# Exploring a nanobody interface with ribonuclease VapC

Target, ribonuclease VapC: MKYLVDTNVWLELLLDRERAESVRAFLDHHAGHDLALTEFSLYPIGLILTRLDKGVLFAEFIHDVFLNAGVRRLVLDAEHLSRIPAVMSQFHLDFDDAYQYVAAEAHDLVLVSFDADFDRTERGRSTPEQVVKRPSEEA

Starting nanobody, numbered sequentially along the chain: QLQLVESGGGLVQAGGSLRLSCTASGSYNVIGWFRQGPGKEREFVAVINVDEGIIYYVDSVKGRFTISRDNAKNTLYLQMNSLKSEDTAVYYCAAMDRSQNSGYAYWGKGTRVTVSS

The predicted pose of the binder on its target:
């Protein structure tokens, strides 16, 4: 287990947004057992997809990610949950981002996210494109 | 390897000003300043995301500190005005090269700032 894939990365793919192809390339490049998803991410994914009348897509997503690919589902215990307010204050993250940060820290995972707010944290983040083994153009 | 060299730390009176510099030996995606006060955890102070053109400040320094870059010298600056005793810390320049790592993997040695009452 190497990568925690943030909610916004899954939604980019599922809603066929601008960066969906880079997300697909990242997911295809990695074994499912190296990927993790928090239970916390499932709530907004399920809420958004069902509100858009895409409940079938949500069911397919759950089957593909957990039953076919073997992506690890993470749940924070009470000790880790209790750290969230301190992380919010330390890095000026909202609750959602702080939850994902704590999960990545607890499991020593690379956070894969489009959210630049993680640049305030020492752990940081990577985009899906950056994690794929091909060199990227440097600044 | 990306190398970062800080300078400009020192002793200054409360209400005074100080300018920190950080010269980088190569390119990066994100660069900024972190600090560690006595008996405290290291915290971010100000960072620049070069790729997205976004600047972040910790709330306690907003309006008093300004982060900037001189691209010709590959040098990052932190202008610190209206200094308070709470700003006393070791200040570190840190950078991400996302082609290599997901986090701040490159750190300077730090420069000490002491704000006297």
């Amino acid at each position: 287990m190497k990568y925690l894939v943030d909610t916004n990365v899954w939604l980019e793919l599922l809603l066929d947004r601008e960066r969906a192809e880079s997300v697909r390339a990242f997911l295809d490049h990695h074994a499912g057992h190296d990927l993790a998803l928090t239970e916390f991410s499932l709530y907004p994914i399920g809420l958004i997809l069902t509100r858009l009348d895409k409940g079938v897509l949500f069911a397919e997503f759950i089957h593909d990610v957990f039953l076919n690919a073997g992506v690890r589902r993470l749940v924070l215990d009470a000790e880790h949950l209790s750290r969230i307010p301190a992380v919010m204050s330390q890095f000026h993250l909202d609750f959602d981002d702080a939850y994902q940060y704590v999960a990545a820290e607890a499991h020593d995972l690379v956070l894969v996210s489009f959210d630049a707010d993680f640049d305030r944290t020492e752990r940081g983040r990577s985009t899906p494109e950056q994690v794929v083994k091909r060199p990227s153009e440097e600044a | 390897q990306l190398q970062l060299v800080e300078s400009g730390g020192g002793l200054v009176q409360a209400g005074g000003s100080l300018r920190l510099s950080c010269t980088a030996s190569g390119s990066y995606n994100v660069i900024g300043w972190f600090r560690q006060g006595p008996g405290k955890e290291r915290e971010f102070v100000a960072v620049i995301n070069v790729d997205e053109g976004i600047i972040y400040y910790v709330d306690s320094v907003k309006g008093r500190f300004t982060i900037s870059r001189d691209n010709a010298k590959n040098t990052l600056y932190l202008q610190m005005n209206s200094l308070k005793s709470e700003d006393t810390a070791v200040y570190y320049c840190a950078a991400m090269d996302r082609s290599q790592n997901s986090g701040y993997a490159y750190w300077g040695k730090g420069t000490r700032v002491t704000v006297s009452s």

All structures here are computed models of the complex, and all binding outcomes are predicted rather than measured.

## The binder's CDR3 and CDR2 loops

Binder Ser102 forms a backbone-to-backbone hydrogen bond with target Arg125. What does Ser102Gly do?

Computed binding goes up, and this mutant becomes the current lead. The glycine backbone bonds to target Ser126 instead. Binder Gln100 gains contact with target Val131, while binder Arg98 loses its salt bridge to target Asp119 but escapes the like charge of Arg125. Glycine's flexibility probably lets the loop settle differently.

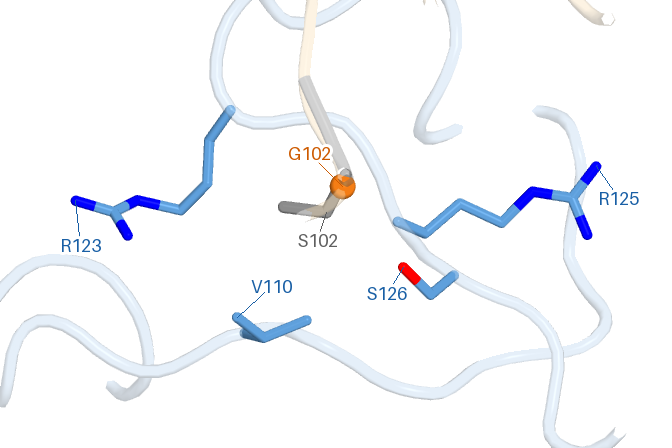
Ser102Gly, with the old side chain in gray, the new residue in orange, and target Val110, Arg123, Arg125 and Ser126 in blue. Dashes in these pictures mark polar contacts in a single prediction; the text follows the consensus of the predictions, so the two can differ.

Binder Glu52 makes a salt bridge with target Arg125. How does Glu52Arg fare?

It comes out far behind in the prediction, and Glu52 stays. The mutant cannot be placed reliably on the target, plausibly because an attractive charge pair has become a repulsive one.

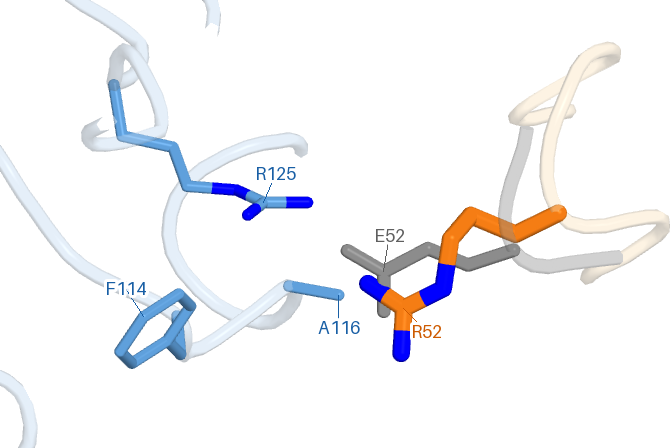
Glu52Arg beside target Phe114, Ala116 and Arg125.

Binder Ser99 grazes target Ser126 and Gln130, and binder Gly103 pairs backbones with target Arg123. Binder Tyr104 rests against target Asp119, Thr121 and Glu122, hydrogen bonding to the backbones of Asp119 and Glu122. What follows from combining Ser99Asp, Gly103Leu and Tyr104Leu?

The predicted loss is large, and none of the swaps is kept. No dependable complex emerges. Leucine at 103 might crowd the paired backbones, and leucine at 104 lacks tyrosine's hydroxyl, but the effects cannot be separated.

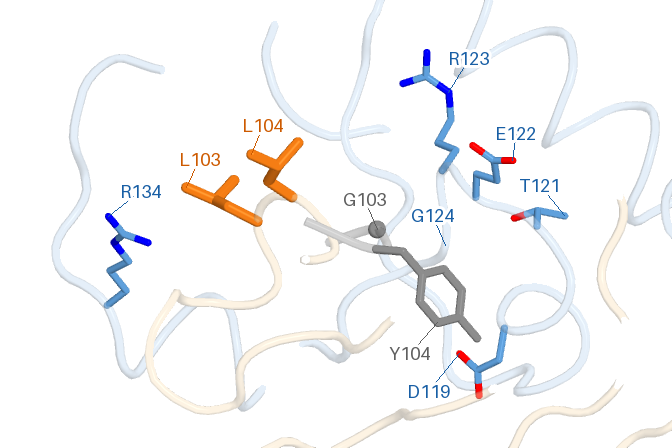
Tyr104Leu and Gly103Leu, overlaid on the current lead's pose, near target Asp119, Thr121, Glu122 and Arg123.

Binder Tyr56 lies against target Ala116, Asp117 and Arg120 and hydrogen bonds to Asp117, while binder Gly103 and Tyr104 hold the backbones of target Arg123 and Glu122. What happens with Tyr56Gln, Gly103Ser and Tyr104Met together?

The modelled interaction gets stronger, and all three swaps join the current lead. Gln56 hydrogen bonds to target Arg120 and the Ala116 backbone. Ser103 and Met104 preserve the backbone pairing, with methionine resting on target Glu122. In the binder's framework, Phe34 shifts onto target Phe91 and Arg120, and Phe44 gains a backbone bond to target Gln90. The new hydrogen bonds may help, though this mutant cannot credit any single swap.

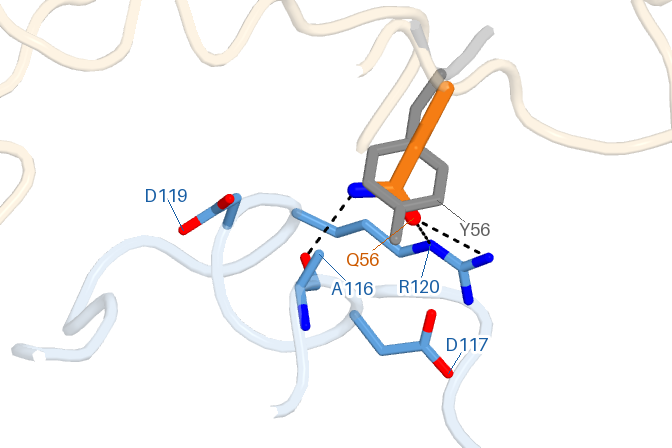
Tyr56Gln among target Ala116, Asp117, Asp119 and Arg120.

## The base and middle of CDR3

Binder Met96 now only brushes target Arg125. What is the effect of Met96Gly?

The swap is predicted to strengthen binding and is carried forward. Gly96 has no persistent target contact, but binder Asp51 gains a hydrogen bond to target Gln130, the backbone of binder Asn101 bonds to target Ser126, and binder Phe34 regains target Glu122. Although some contact with target Asp119 and Arg120 is lost, removing a bulky, little-used side chain seems to let other residues fit better.

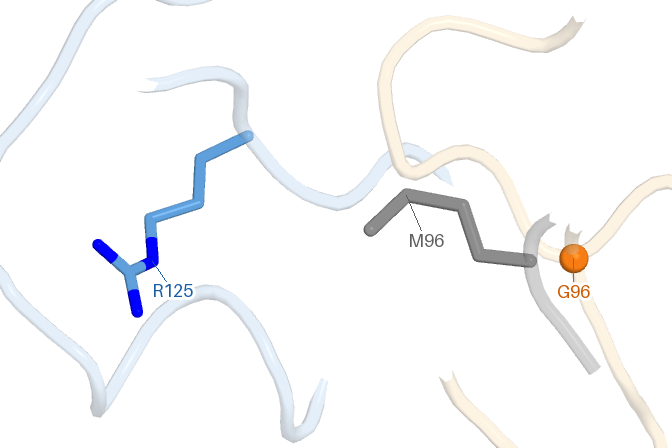
Met96Gly near target Arg125.

Binder Gly102 makes only glancing contact with the target stretch from Arg123 to Ser126. How does Gly102Arg compare?

Computed binding goes down, so glycine remains. The arginine does reach target Gln130, but it probably costs the loop flexibility, in line with the earlier preference for glycine over serine.

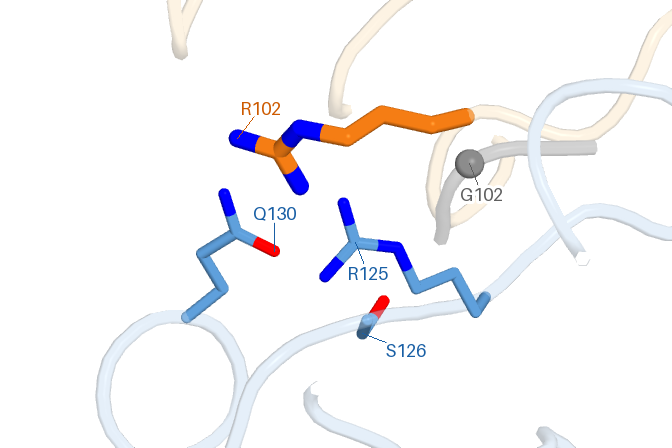
Gly102Arg with target Arg125, Ser126 and Gln130.

## CDR2 and CDR3 along the target's 116–130 stretch

Binder Gln56 hydrogen bonds to target Arg120 and the Ala116 backbone. What does Gln56Pro change?

The modelled interaction gets much weaker, and the swap is dropped. Proline merely skims target Arg120 and makes neither bond. Binder Ile55 picks up contact with target Asp119 and Arg120, while binder Asp51 lets go of target Gln130. Lost hydrogen bonds and a constrained backbone are the likely causes.

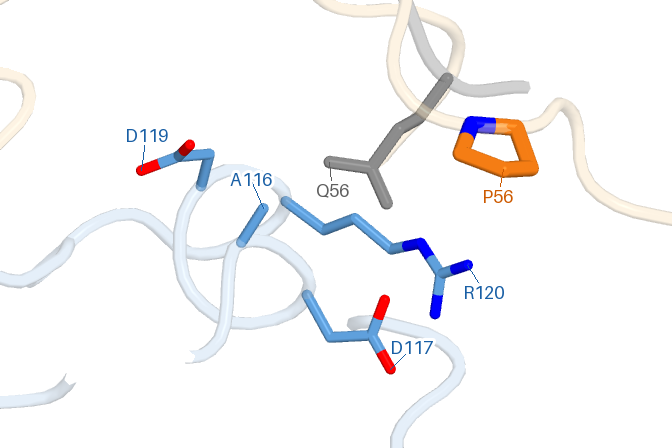
Gln56Pro beside target Ala116, Asp117, Asp119 and Arg120.

Binder Asp51 bonds to target Gln130, binder Gly102 skirts the target's 123–126 segment, and binder Met104 meets target Glu122 through both backbone and side chain. How do Asp51Thr, Gly102Asp and Met104Phe fare together?

They fall well behind in the prediction and are set aside. The pose is too uncertain to read contacts from. Giving up Gly102 may contribute, but any of the swaps could be responsible.

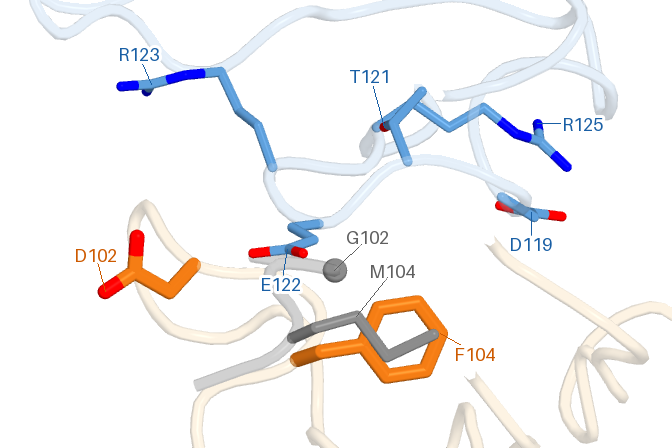
Met104Phe and Gly102Asp near target Asp119, Thr121, Glu122, Arg123 and Arg125.

What if binder Asp51, the hydrogen-bond partner of target Gln130, changes alone, as Asp51Gln?

This is a predicted loss, and aspartate is retained. Gln51 still bonds to target Gln130, so the contacts do not explain the result. Aspartate's charge or shorter reach may matter.

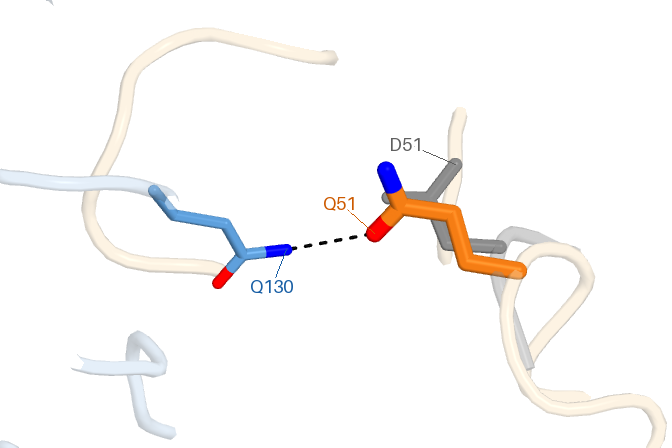
Asp51Gln next to target Gln130.

Binder Glu52 pairs with target Arg125 but also sits near the like charge of target Asp119. What comes of Glu52Trp?

Computed binding drops sharply, leaving the current lead unchanged. Tryptophan hardly reaches target Arg125, and the salt bridge is gone. Taken with Glu52Arg, this suggests that the attraction outweighs any repulsion from target Asp119.

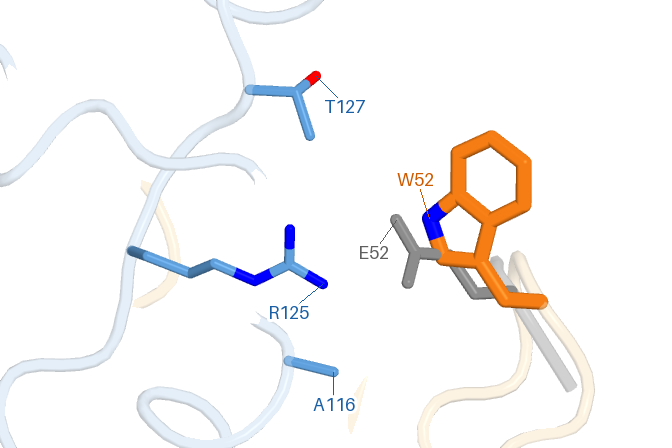
Glu52Trp with target Ala116, Arg125 and Thr127.

Binder Gln56 bonds to target Ala116 and Arg120, while binder Ser103 and Met104 pair with the backbones of target Arg123 and Glu122. What do Gln56Tyr, Ser103Pro and Met104Ile do in combination?

They are predicted to weaken binding greatly and are not adopted. The mutant finds no trustworthy position on the target. Proline lacks a backbone NH and restricts the chain, so it could disturb the pairing, though the other swaps may also be costly.

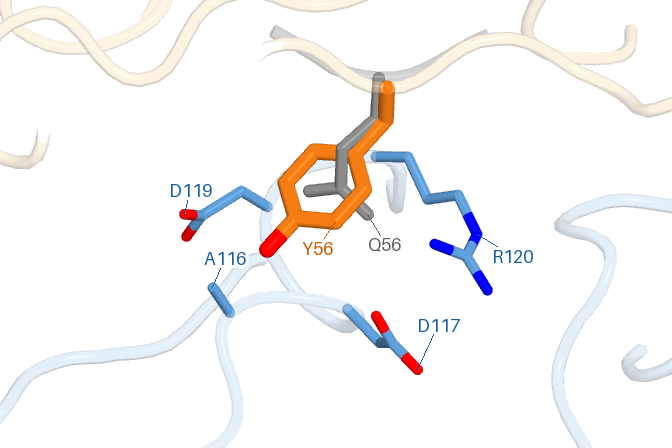
Gln56Tyr, one of this mutant's swaps, near target Ala116, Asp117, Asp119 and Arg120.

What does Gln56Tyr do alone, replacing the binder glutamine that bonds to target Ala116 and Arg120?

It too gives a large predicted loss, so Gln56 stays. Tyrosine touches target Ala116 and bonds to its backbone, but makes no hydrogen bond to target Arg120. Binder Asp51 also loses target Gln130. Glutamine's ability to link both its partners appears important and may have contributed to the earlier gain that included Tyr56Gln.

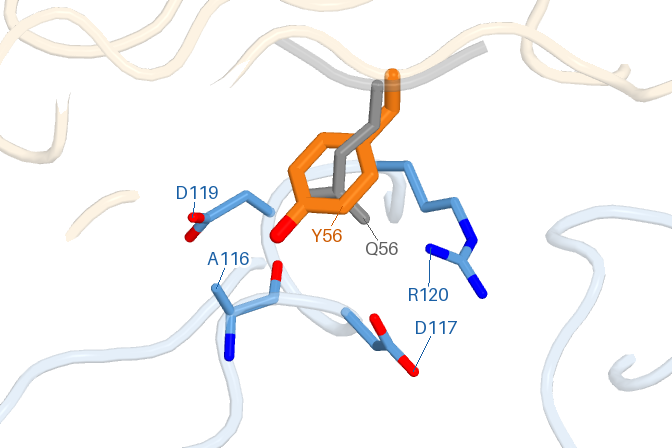
Gln56Tyr alone, with target Ala116, Asp117, Asp119 and Arg120.

Methionine is close to glutamine in size. How does Gln56Met fare at this binder position, where the amide bonds to target Ala116 and Arg120?

The mutant comes out behind in the prediction and is discarded, though it loses less than proline or tyrosine did. Met56 nestles against target Ala116, Asp119 and Arg120 without hydrogen bonding, and binder Asp51 again loses its bond. A flexible chain apparently fits here, but packing does not fully replace the amide.

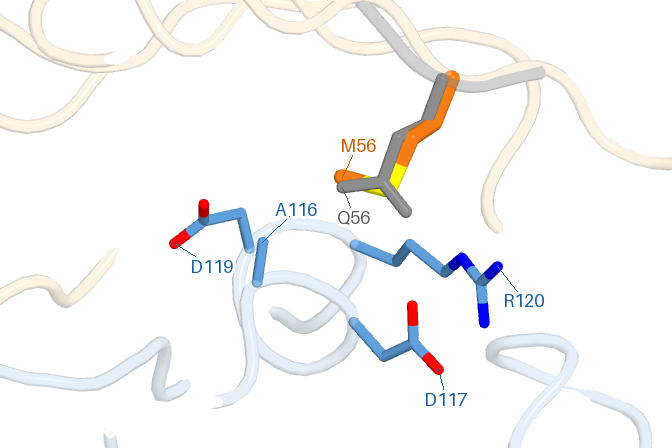
Gln56Met among target Ala116, Asp117, Asp119 and Arg120.

## Contacts with the target's tail and Asp119

The backbone of binder Arg98 bonds to target Arg134. Binder Asn101 touches target Val110 and bonds to Ser126 and Arg134, while binder Met104 lies on target Glu122. What results from Arg98Pro, Asn101Asp and Met104Phe?

The modelled interaction becomes far weaker, and the current lead stands. Pro98 and Asp101 both lose their bonds to target Arg134, although the backbone of binder Gln100 gains one. Phe104 keeps the backbone pairing and adds contact with target Thr121. Farther away, binder Phe34 and Phe44 leave target Phe91, and the Phe44 bond to target Gln90 breaks. The altered loop may shift the framework, but no one swap can be blamed.

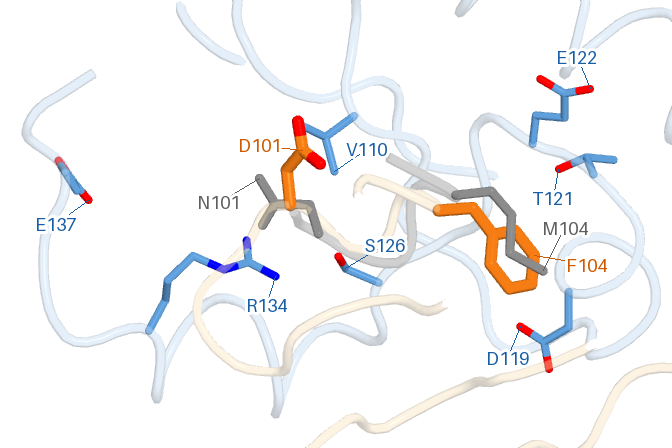
Asn101Asp and Met104Phe with target Val110, Thr121, Glu122, Ser126 and Arg134.

Binder Asn49 touches and hydrogen bonds to target Asp119, binder Glu52 pairs with target Arg125, and binder Arg98 offers its backbone to target Arg134. Where do Asn49Thr, Glu52Asp and Arg98Glu leave the design?

Computed binding goes down, and the swaps are not kept. All three positions retain those partners, and Asp52 avoids the like charge of target Asp119, but binder Asp51 loses its bond to target Gln130. A small shift in CDR2 could be responsible, though the contacts explain this result only partly.

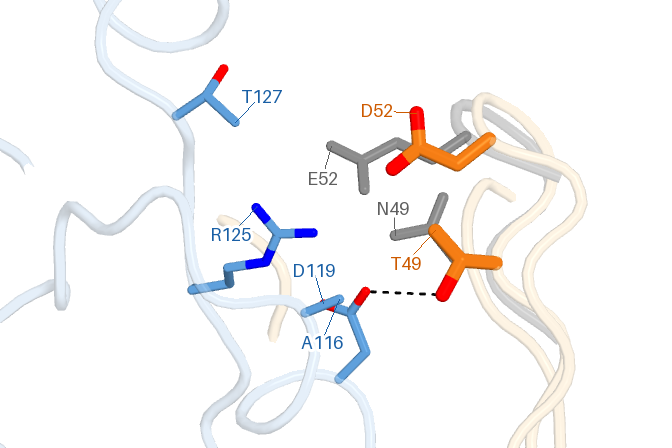
Asn49Thr and Glu52Asp near target Ala116, Asp119, Arg125 and Thr127.

## The whole interface

The best design overall carries Tyr56Gln, Met96Gly, Ser102Gly, Gly103Ser and Tyr104Met. It comes out far ahead of the start in the prediction, with a confidently modelled interface.

Its sequence: QLQLVESGGGLVQAGGSLRLSCTASGSYNVIGWFRQGPGKEREFVAVINVDEGIIQYVDSVKGRFTISRDNAKNTLYLQMNSLKSEDTAVYYCAAGDRSQNGSMAYWGKGTRVTVSS

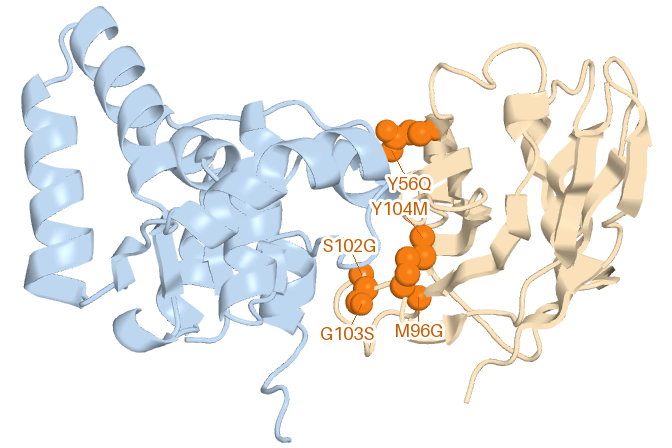
The final complex, with the target in pale blue, the binder in pale orange and the changed side chains as orange spheres.

The predictions favor a binder that meets the target's 116–126 stretch with well-placed polar groups. The clearest preferences are glutamine at binder position 56, linking target Ala116 and Arg120, and an acidic residue at 52, here glutamate, facing target Arg125. Aspartate is preferred over glutamine at binder position 51, opposite target Gln130.

In CDR3, the models favor glycine at 96 and 102, with residues at 103 and 104 that preserve backbone pairing to target Arg123 and Glu122, as serine and methionine do. Other contacts support the modelled interface but were not tested individually: binder Phe34 and Phe44 cover target Phe91 and Arg120, binder Arg42 and Trp107 meet target Glu122, and binder Asn49 and Asn101 bond to target Asp119 and Arg134, respectively.

The predictions argue against arginine or tryptophan at binder position 52, trading the amide at 56 for proline, tyrosine or methionine, and long side chains at 96 or 102. Proline in CDR3 also looks risky, although it appears only alongside other swaps.